# Reading a nanobody interface, one swap at a time

The surface this nanobody covers is helical, with a few hydrophobic side chains set among acidic and basic ones. It belongs to the bacterial UPF0178 protein HKP27_15210.

Target: MEIFVDGDACPVKDEIYVVATRYGLAVTLVANAPIYVPRDFGVELVVVDRGPDAADDWIVDHVEDGDLVITADIPLAARCLEVGARVLGGNGRVFDEDSIGSLLATRNLKEQLRESGVAAGGPPPLSDKDRSRFLSKLDELAQRGLREARS

Starting nanobody: EVQLLESGGGLVQAGDSLRLSCAASGRTIRDYVMGWFRQAPGKEREFVAAIYVQFGLTYYADSVKGRFTISRDNAKNTVYLQMNSLKPEDTAIYYCAAVEFPPAEDPFDPETYSYWGQGTQVTVSS

Here is the predicted structure of the unmutated complex.
């Protein structure tokens, strides 16, 4: 089980490193530009070409059944769920196949409303409580994935 | 078992600074999540700050973020709360709390913590 991170907009990298350290999990950050990676953690940085989907495509090409993916990008989440990965947003949202279709439909509607000038503002910034909730949810998913791997 | 003793409280004027200390004994704090909570008269105990000691990862309540800093000194087995730009609203008894890493629940929730100090009074006059 490995952790893949959509690194371009991830506000919870430190929380990911805590869980990865606890369970001895490899972490791959995928970004379209170099970003800081602390040398005290066994974290790999993959820098991809600049393109709207280059990081997403790289993650989908490398993620396997039972891996963890950290992203807020609903289309990427859907693609990773089809591979059998577990997907968690930086705000603590756990994505699953039962709900992903309605999330895609809602996301598409909000984009149309923003383009028309009718939409409400974007999502609020992550609070420290949101970051703490993310840490707890990632830890829970990691434990669940490890238990299932032993079956 | 961890035993916790807070110190550093007192009476100060608005705009002043104080540093609270939480000395731990019985076990090293390295494997703990340590938190500060406060309780004003007639109010419920509220979260102030937490630190995952091993990792240096910190969390703050919105009301104190930017003014307060939680830190640790592993050699002294002690956690600190540096409180700057104090306001009368910060008046409370401040409690240190601890739980073994990993916490079963949210570190913002006082129910998450297993060990508590007796508290130190901070009073901020206008």
């Amino acid at each position: 089980m490995e952790i893949f991170v959509d690194g371009d907009a991830c506000p919870v990298k430190d929380e990911i490193y805590v869980v990865a350290t606890r369970y001895g999990l490899a972490v791959t950050l995928v970004a379209n530009a170099p970003i800081y990676v602390p040398r005290d953690f066994g974290v790999e940085l993959v820098v991809v070409d600049r393109g709207p989907d280059a990081a997403d495509d790289w993650i989908v090409d490398h993620v396997e059944d039972g891996d963890l993916v950290i992203t807020a990008d609903i289309p990427l989440a859907a693609r990773c769920l089809e591979v059998g990965a577990r997907v968690l947003g930086g705000n603590g949202r756990v994505f699953d196949e039962d709900s992903i279709g309605s999330l895609l439909a809602t996301r598409n509607l909000k984009e149309q409303l923003r383009e028309s000038g009718v939409a409400a503002g974007g999502p609020p910034p992550l609070s420290d409580k949101d970051r703490s909730r993310f840490l707890s949810k990632l830890d829970e998913l990691a434990q669940r994935g490890l238990r299932e791997a032993r079956s | 078992e961890v035993q916790l003793l807070e110190s550093g409280g007192g009476l100060v004027q608005a705009g002043d600074s104080l540093r609270l200390s939480c000395a731990a004994s019985g076990r090293t704090i390295r494997d703990y999540v340590m938190g500060w909570f406060r309780q004003a008269p007639g109010k419920e105990r509220e979260f102030v700050a937490a630190i995952y000691v091993q990792f240096g990862l910190t969390y703050y309540a919105d009301s104190v973020k930017g003014r307060f800093t939680i830190s640790r000194d592993n050699a002294k087995n002690t956690v600190y709360l540096q409180m700057n730009s104090l306001k009368p609203e910060d008046t409370a008894i401040y409690y240190c709390a601890a739980v073994e890493f990993p916490p079963a629940e949210d570190p913002f929730d006082p129910e998450t913590y297993s060990y508590w100090g007796q508290g130190t009074q901070v009073t901020v006059s206008s």

Nothing here has been made or tested: structures and outcomes alike are computed. Numbering runs sequentially along each chain, without an antibody scheme. Every swap is in the binder, and each variant is built on and compared with the running best, initially the starting nanobody. Swaps carry forward only when a variant takes that place.

## Y52T, Y59S and F108K

Q: In CDR2, Tyr52 rests on the target's Leu135, while Tyr59 hydrogen-bonds to Glu15 and lies against Asp128, Arg131 and Ser132. In CDR3, Phe108 covers the target's Asp128, Lys129 and Ser132. Would Y52T, Y59S and F108K make binding worse or better?

A: Far worse, by prediction. No reliable pose emerges. Losing three aromatic rings probably strips away much of the packing surface.

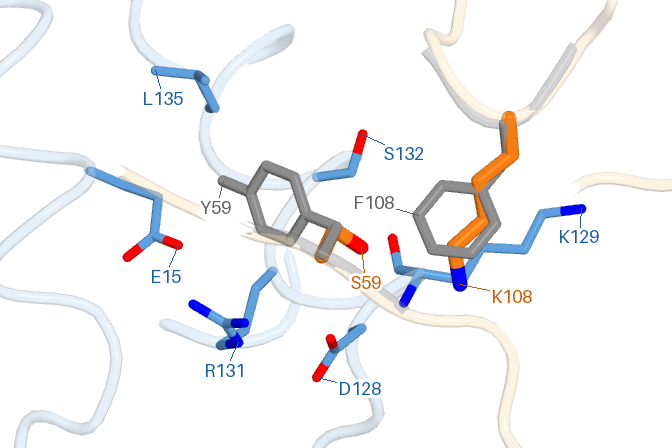
Y59S and F108K overlaid on the earlier pose near target Glu15, Asp128 and Ser132, with old side chains gray, new ones orange and target residues blue. In every panel, a dashed line is a polar contact in that particular model; some don't hold up in repeat predictions, and the text doesn't count them.

## Y52F, L57Y and Y59K

Q: Leu57, between the CDR2 tyrosines, touches the target's Asp14 and Glu15. What happens to affinity with Y52F, L57Y and Y59K?

A: Predicted affinity falls sharply, and the binder's placement is uncertain. Lys59 might be repelled by the target's Arg131, but no swap can be singled out.

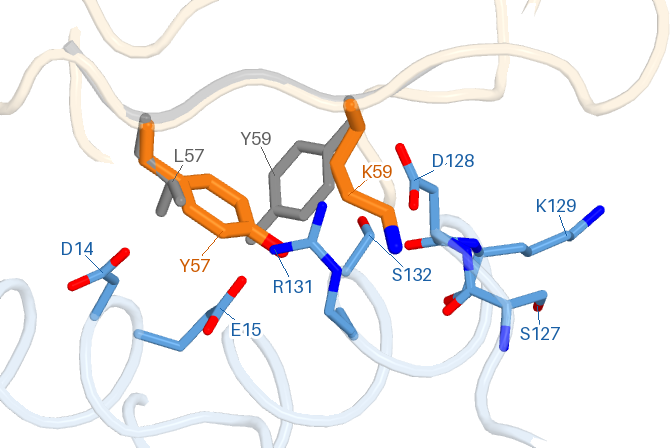
L57Y and Y59K overlaid on the earlier pose near target Asp14, Glu15 and Arg131.

## L57K

Q: Does L57K alone, beside the target's acidic Asp14 and Glu15, bring stronger binding?

A: No, modelled binding weakens greatly, with no dependable pose. Opposite charges look inviting, but leucine's branched, nonpolar shape may matter more here.

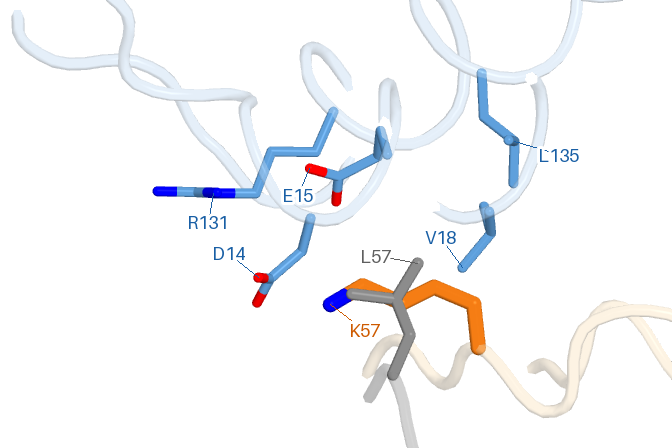
L57K near target Asp14, Glu15 and Arg131.

## F108L

Q: Phe108 spans the target's Asp128, Lys129 and Ser132. Would F108L make the binder worse or better?

A: Much worse, in the prediction. Leu108 only grazes the target's Ser132, and the binder's Tyr59 stops packing against Glu15. Leucine seems too small to replace the broad ring.

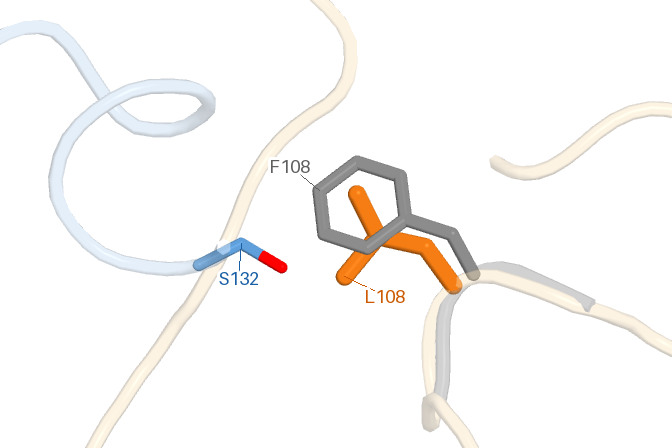
F108L near target Ser132, with the old binder overlaid on the new pose.

## P102F, A104V and S114N

Q: In CDR3, Pro102 touches the target's Arg22, while Ala104 and Ser114 make no lasting contact. What do P102F, A104V and S114N do to affinity?

A: Predicted affinity rises, and this becomes the running best. Phe102 reaches the target's Arg22 and Gln143, Val104 brushes Ser136, and Asn114 stays clear. The gain comes despite lost hydrogen bonds from binder Thr58 to target Arg131 and binder Asp106 to target Ser132. The ring's wider reach may help, though the three swaps share the credit.

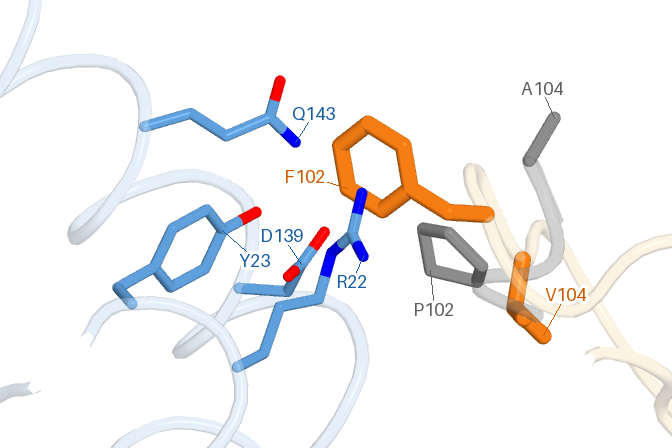
P102F and A104V near target Arg22, Asp139 and Gln143.

## L57A, Y59V and F102L

Q: Leu57 and Tyr59 meet the target's Glu15, and Phe102 meets Arg22 and Gln143. Do L57A, Y59V and F102L strengthen binding?

A: No, computed binding is far weaker, with no settled pose. All three side chains shrink, plausibly leaving gaps.

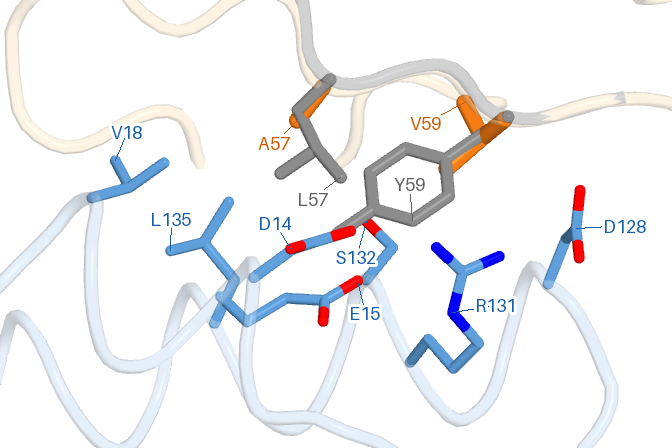
Y59V and L57A overlaid on the earlier pose near target Glu15, Arg131 and Ser132.

## Y52T, L57R and F101W

Q: Tyr52 touches the target's Leu135, Leu57 touches Glu15, and Phe101 in CDR3 touches Val18 and Arg22. Would Y52T, L57R and F101W hurt or help?

A: They are predicted to hurt badly, leaving no trustworthy pose. A positive charge at 57 is again a suspect, and tryptophan's own effect stays hidden.

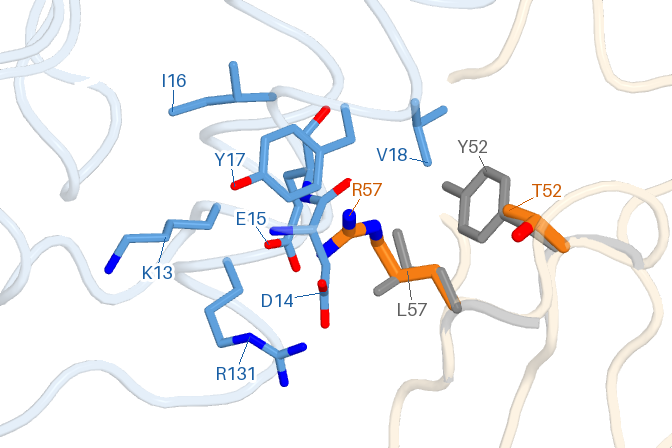
L57R and Y52T overlaid on the earlier pose near target Asp14, Glu15 and Val18.

## L57N, F101Q and F102S

Q: Leu57 lies on the target's Glu15, while Phe101 and Phe102 together cover Val18, Arg22 and Gln143. What happens to affinity with L57N, F101Q and F102S?

A: Modelled affinity drops steeply, and the pose is unresolved. Turning all three polar may remove too much hydrophobic contact at once.

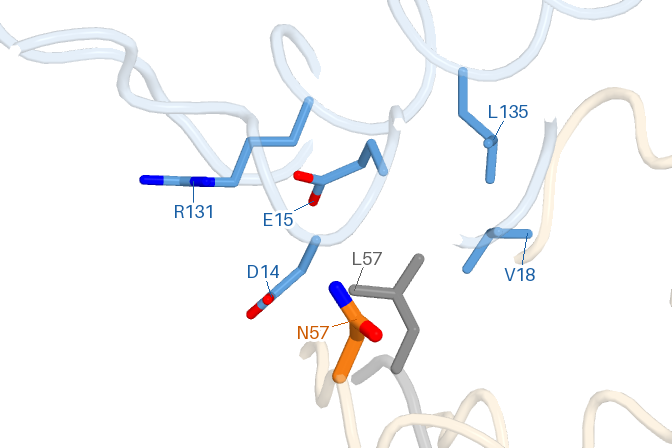
L57N near target Asp14, Glu15 and Val18.

## T58I, Y59F and F108I

Q: Thr58 in CDR2 skims the target's Asp128 and Arg131, Tyr59 hydrogen-bonds to Glu15, and Phe108 covers Asp128, Lys129 and Ser132. Do T58I, Y59F and F108I tighten binding?

A: No, predicted binding is much weaker, without a convincing pose. Phe59 lacks the hydrogen-bonding hydroxyl and Ile108 lacks a ring, and either could matter.

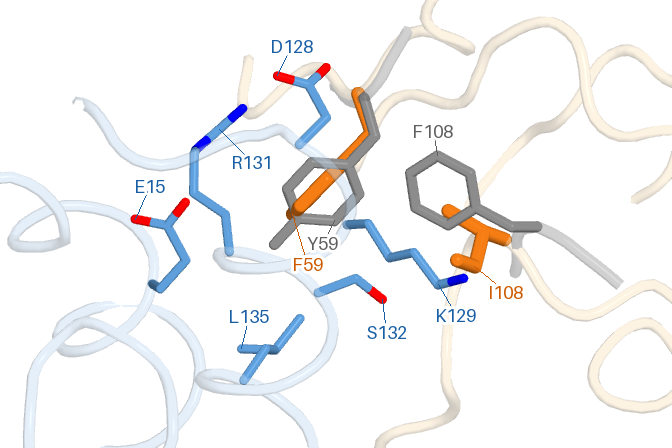
Y59F and F108I near target Glu15, Asp128 and Ser132.

## F55T, L57N and Y59H

Q: Phe55 in CDR2 sits on the target's Val18 and Thr21, with Leu57 and Tyr59 on Glu15. Would F55T, L57N and Y59H be worse or better?

A: Far worse, as modelled, with no clear placement. The loop probably becomes too small and polar along its contact face.

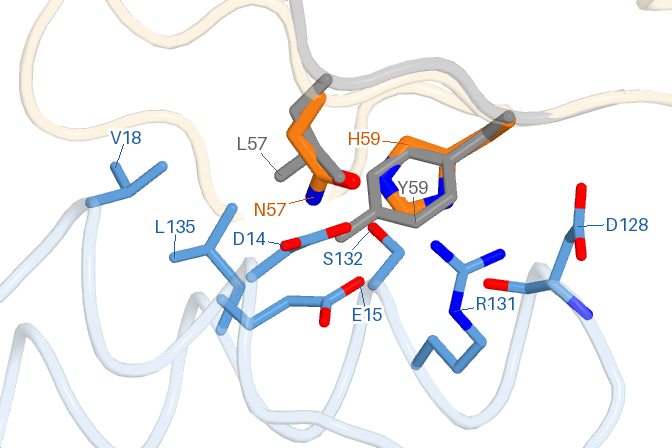
Y59H and L57N overlaid on the earlier pose near target Glu15, Val18 and Arg131.

## T112S

Q: Thr112 in CDR3 makes no lasting target contact. What does T112S do to affinity?

A: Predicted affinity holds about steady, and the swap is not kept. Ser112 also stays clear, which likely explains the tolerance. A new backbone hydrogen bond from binder Glu105 to target Ser136 brings no evident benefit.

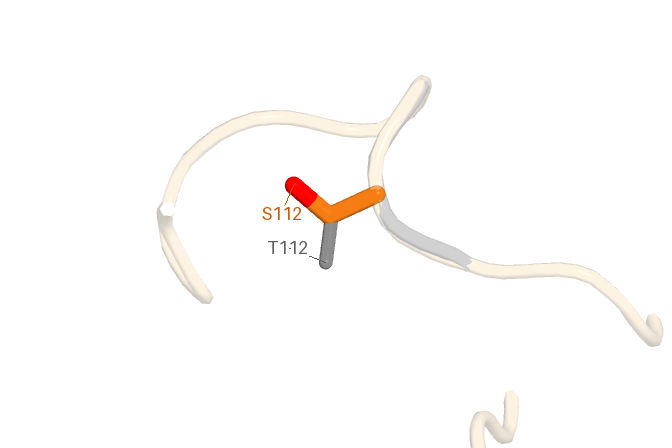
T112S, with the old binder overlaid on the new pose and no target residue close enough to draw.

## F101E

Q: Phe101 lies against the target's Val18 and Arg22. Does F101E bring stronger binding?

A: Yes, stronger binding is predicted, making this the running best. Glu101 itself holds no steady contact, but its neighbours gain: Phe102 reaches the target's Val18, and Pro103 settles on Leu135 and Ser136. Binder Phe55, Tyr59 and Lys65 lose packing on target Thr21, Glu15 and Asp128, respectively. Removing one ring may let CDR3 seat the next more snugly.

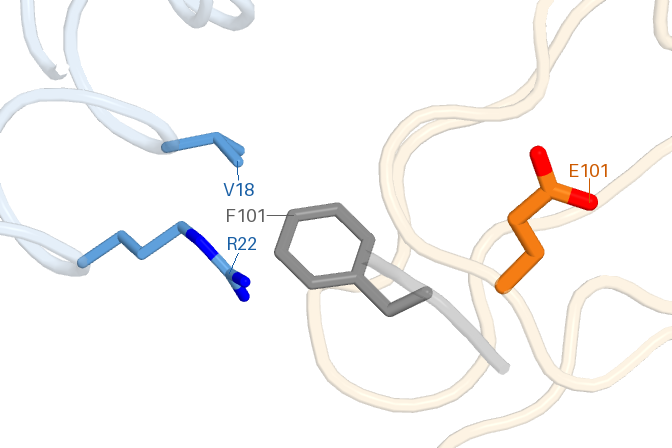
F101E near target Val18 and Arg22.

## F102L

Q: Phe102 now covers the target's Val18, Arg22, Leu135 and Asp139. Would F102L be worse or better?

A: Worse, by prediction. Leu102 just brushes the target's Arg22, and the binder's Pro103 leaves Leu135 and Ser136. A new salt bridge from binder Glu101 to target Arg22 does not make up the loss. The ring's reach between helices seems to count.

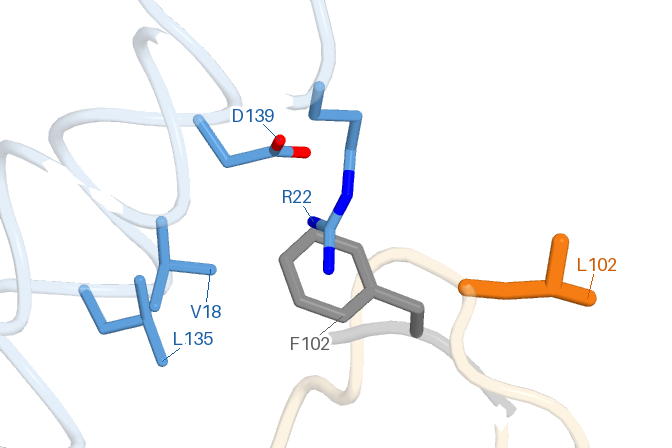
F102L near target Val18, Arg22, Leu135 and Asp139.

## Y52A

Q: Tyr52 rests on the target's Leu135. What happens to affinity with Y52A?

A: Computed affinity plunges. Ala52 keeps no steady contact, binder Phe102 loses target Asp139, and binder Phe108 loses target Ser132. Tyrosine may both cover the leucine and brace CDR3.

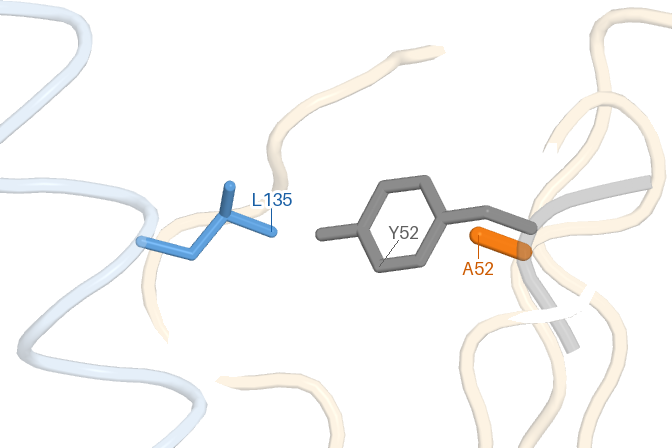
Y52A near target Leu135.

## F55R

Q: Phe55 lies on the target's Val18. Does F55R strengthen binding?

A: No, predicted binding weakens drastically, and no credible pose remains. Arginine likely suits valine poorly and may be repelled by the target's nearby Arg22.

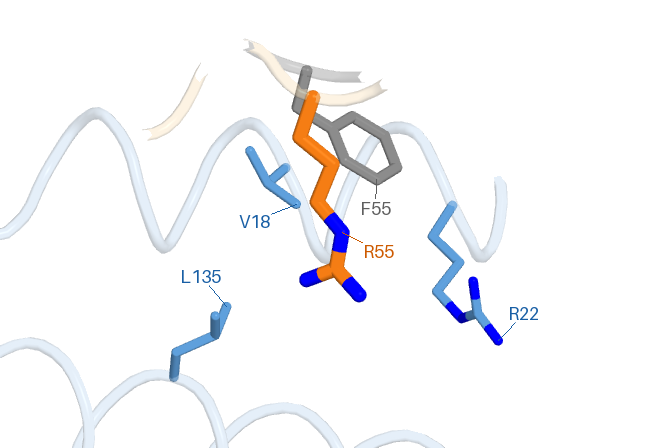
F55R overlaid on the earlier pose near target Val18, Arg22 and Leu135.

## P103A

Q: Pro103 in CDR3 touches the target's Leu135, Ser136 and Asp139. Would P103A be worse or better?

A: Neither, as modelled, so proline stays. Ala103 makes no lasting contact, and binder Phe102 loses target Val18, Arg22 and Asp139. Meanwhile binder Tyr52 gains target Val18, and binder Phe55 gains target Thr21 and Phe41. CDR2 may be making up for what CDR3 loses.

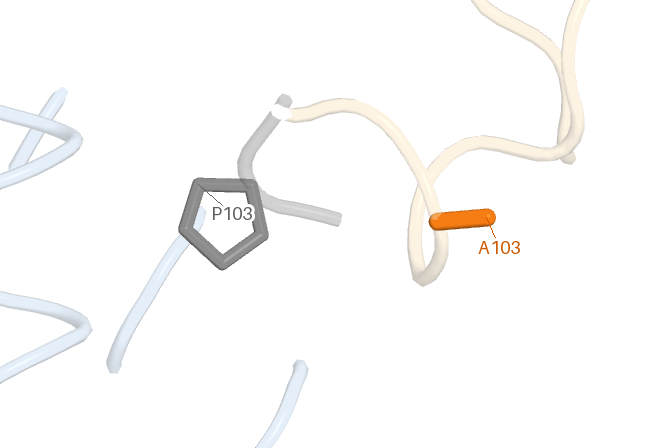
P103A, with the old binder overlaid on the new pose and no target residue close enough to draw.

## F108L alongside Glu101 and Phe102

Q: Phe108 still spans the target's Asp128, Lys129 and Ser132. What does F108L do to affinity with this altered CDR3?

A: Predicted affinity again falls sharply. Leu108 keeps only the target's Lys129. The binder's Phe102 and Pro103 lose contacts, although its Val104 gains target Leu135 and Asp139. The ring appears to anchor the loop in both settings.

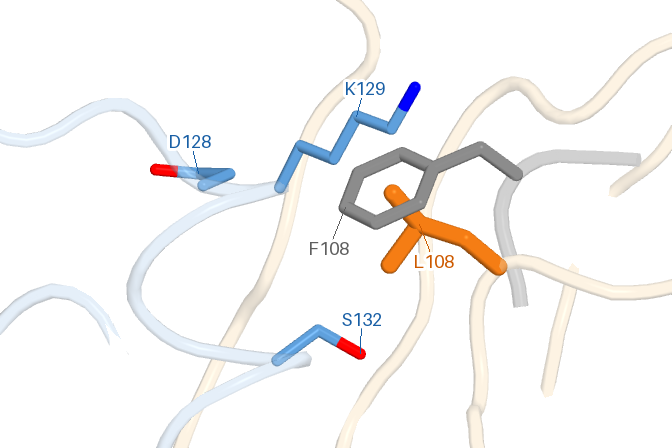
F108L near target Asp128, Lys129 and Ser132.

## L57H

Q: Leu57 sits against the target's Glu15. Does L57H bring stronger binding?

A: No, far weaker binding is predicted, with no firm pose. As with lysine, a polar side chain of different shape seems a poor substitute, though without a pose the cause is uncertain.

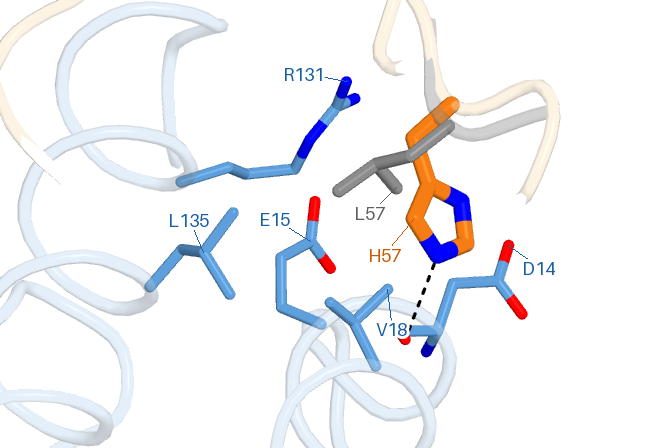
L57H near target Asp14, Glu15 and Arg131.

## What this target wants

The best design carries F101E, P102F, A104V and S114N. It is predicted to bind far better than the start, with a confidently modelled interface.

Final nanobody: EVQLLESGGGLVQAGDSLRLSCAASGRTIRDYVMGWFRQAPGKEREFVAAIYVQFGLTYYADSVKGRFTISRDNAKNTVYLQMNSLKPEDTAIYYCAAVEEFPVEDPFDPETYNYWGQGTQVTVSS

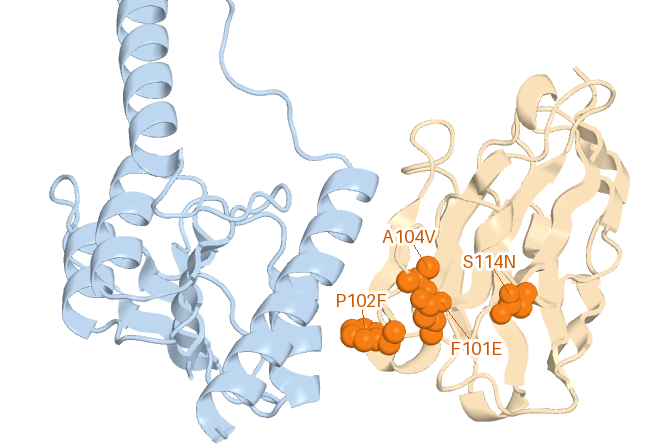
The final complex, with the target pale blue, the binder pale orange and side chains that differ from the start as orange spheres.

The predictions favor aromatic rings at four binder positions: Tyr52 on the target's Leu135, Phe55 on Val18, Phe102 across Val18, Arg22, Leu135 and Asp139, and Phe108 over Asp128, Lys129 and Ser132. They favor leucine at 57, even beside acidic residues, and glutamate over phenylalanine at 101 when Phe102 is next door.

Binder Tyr59, hydrogen-bonded to the target's Glu15, looks worth keeping, although it was never changed alone. Other modelled polar links join the backbones of binder Thr58 and Tyr60 to target Arg131 and Asp128, respectively, and a salt bridge joins binder Lys65 to target Asp128. Positions 103 and 112 tolerate the small swaps tried.

The predictions argue against trimming the rings at 52, 102 and 108, placing arginine at 55, or trading Leu57 for a polar or charged side chain merely because the target opposite it is acidic.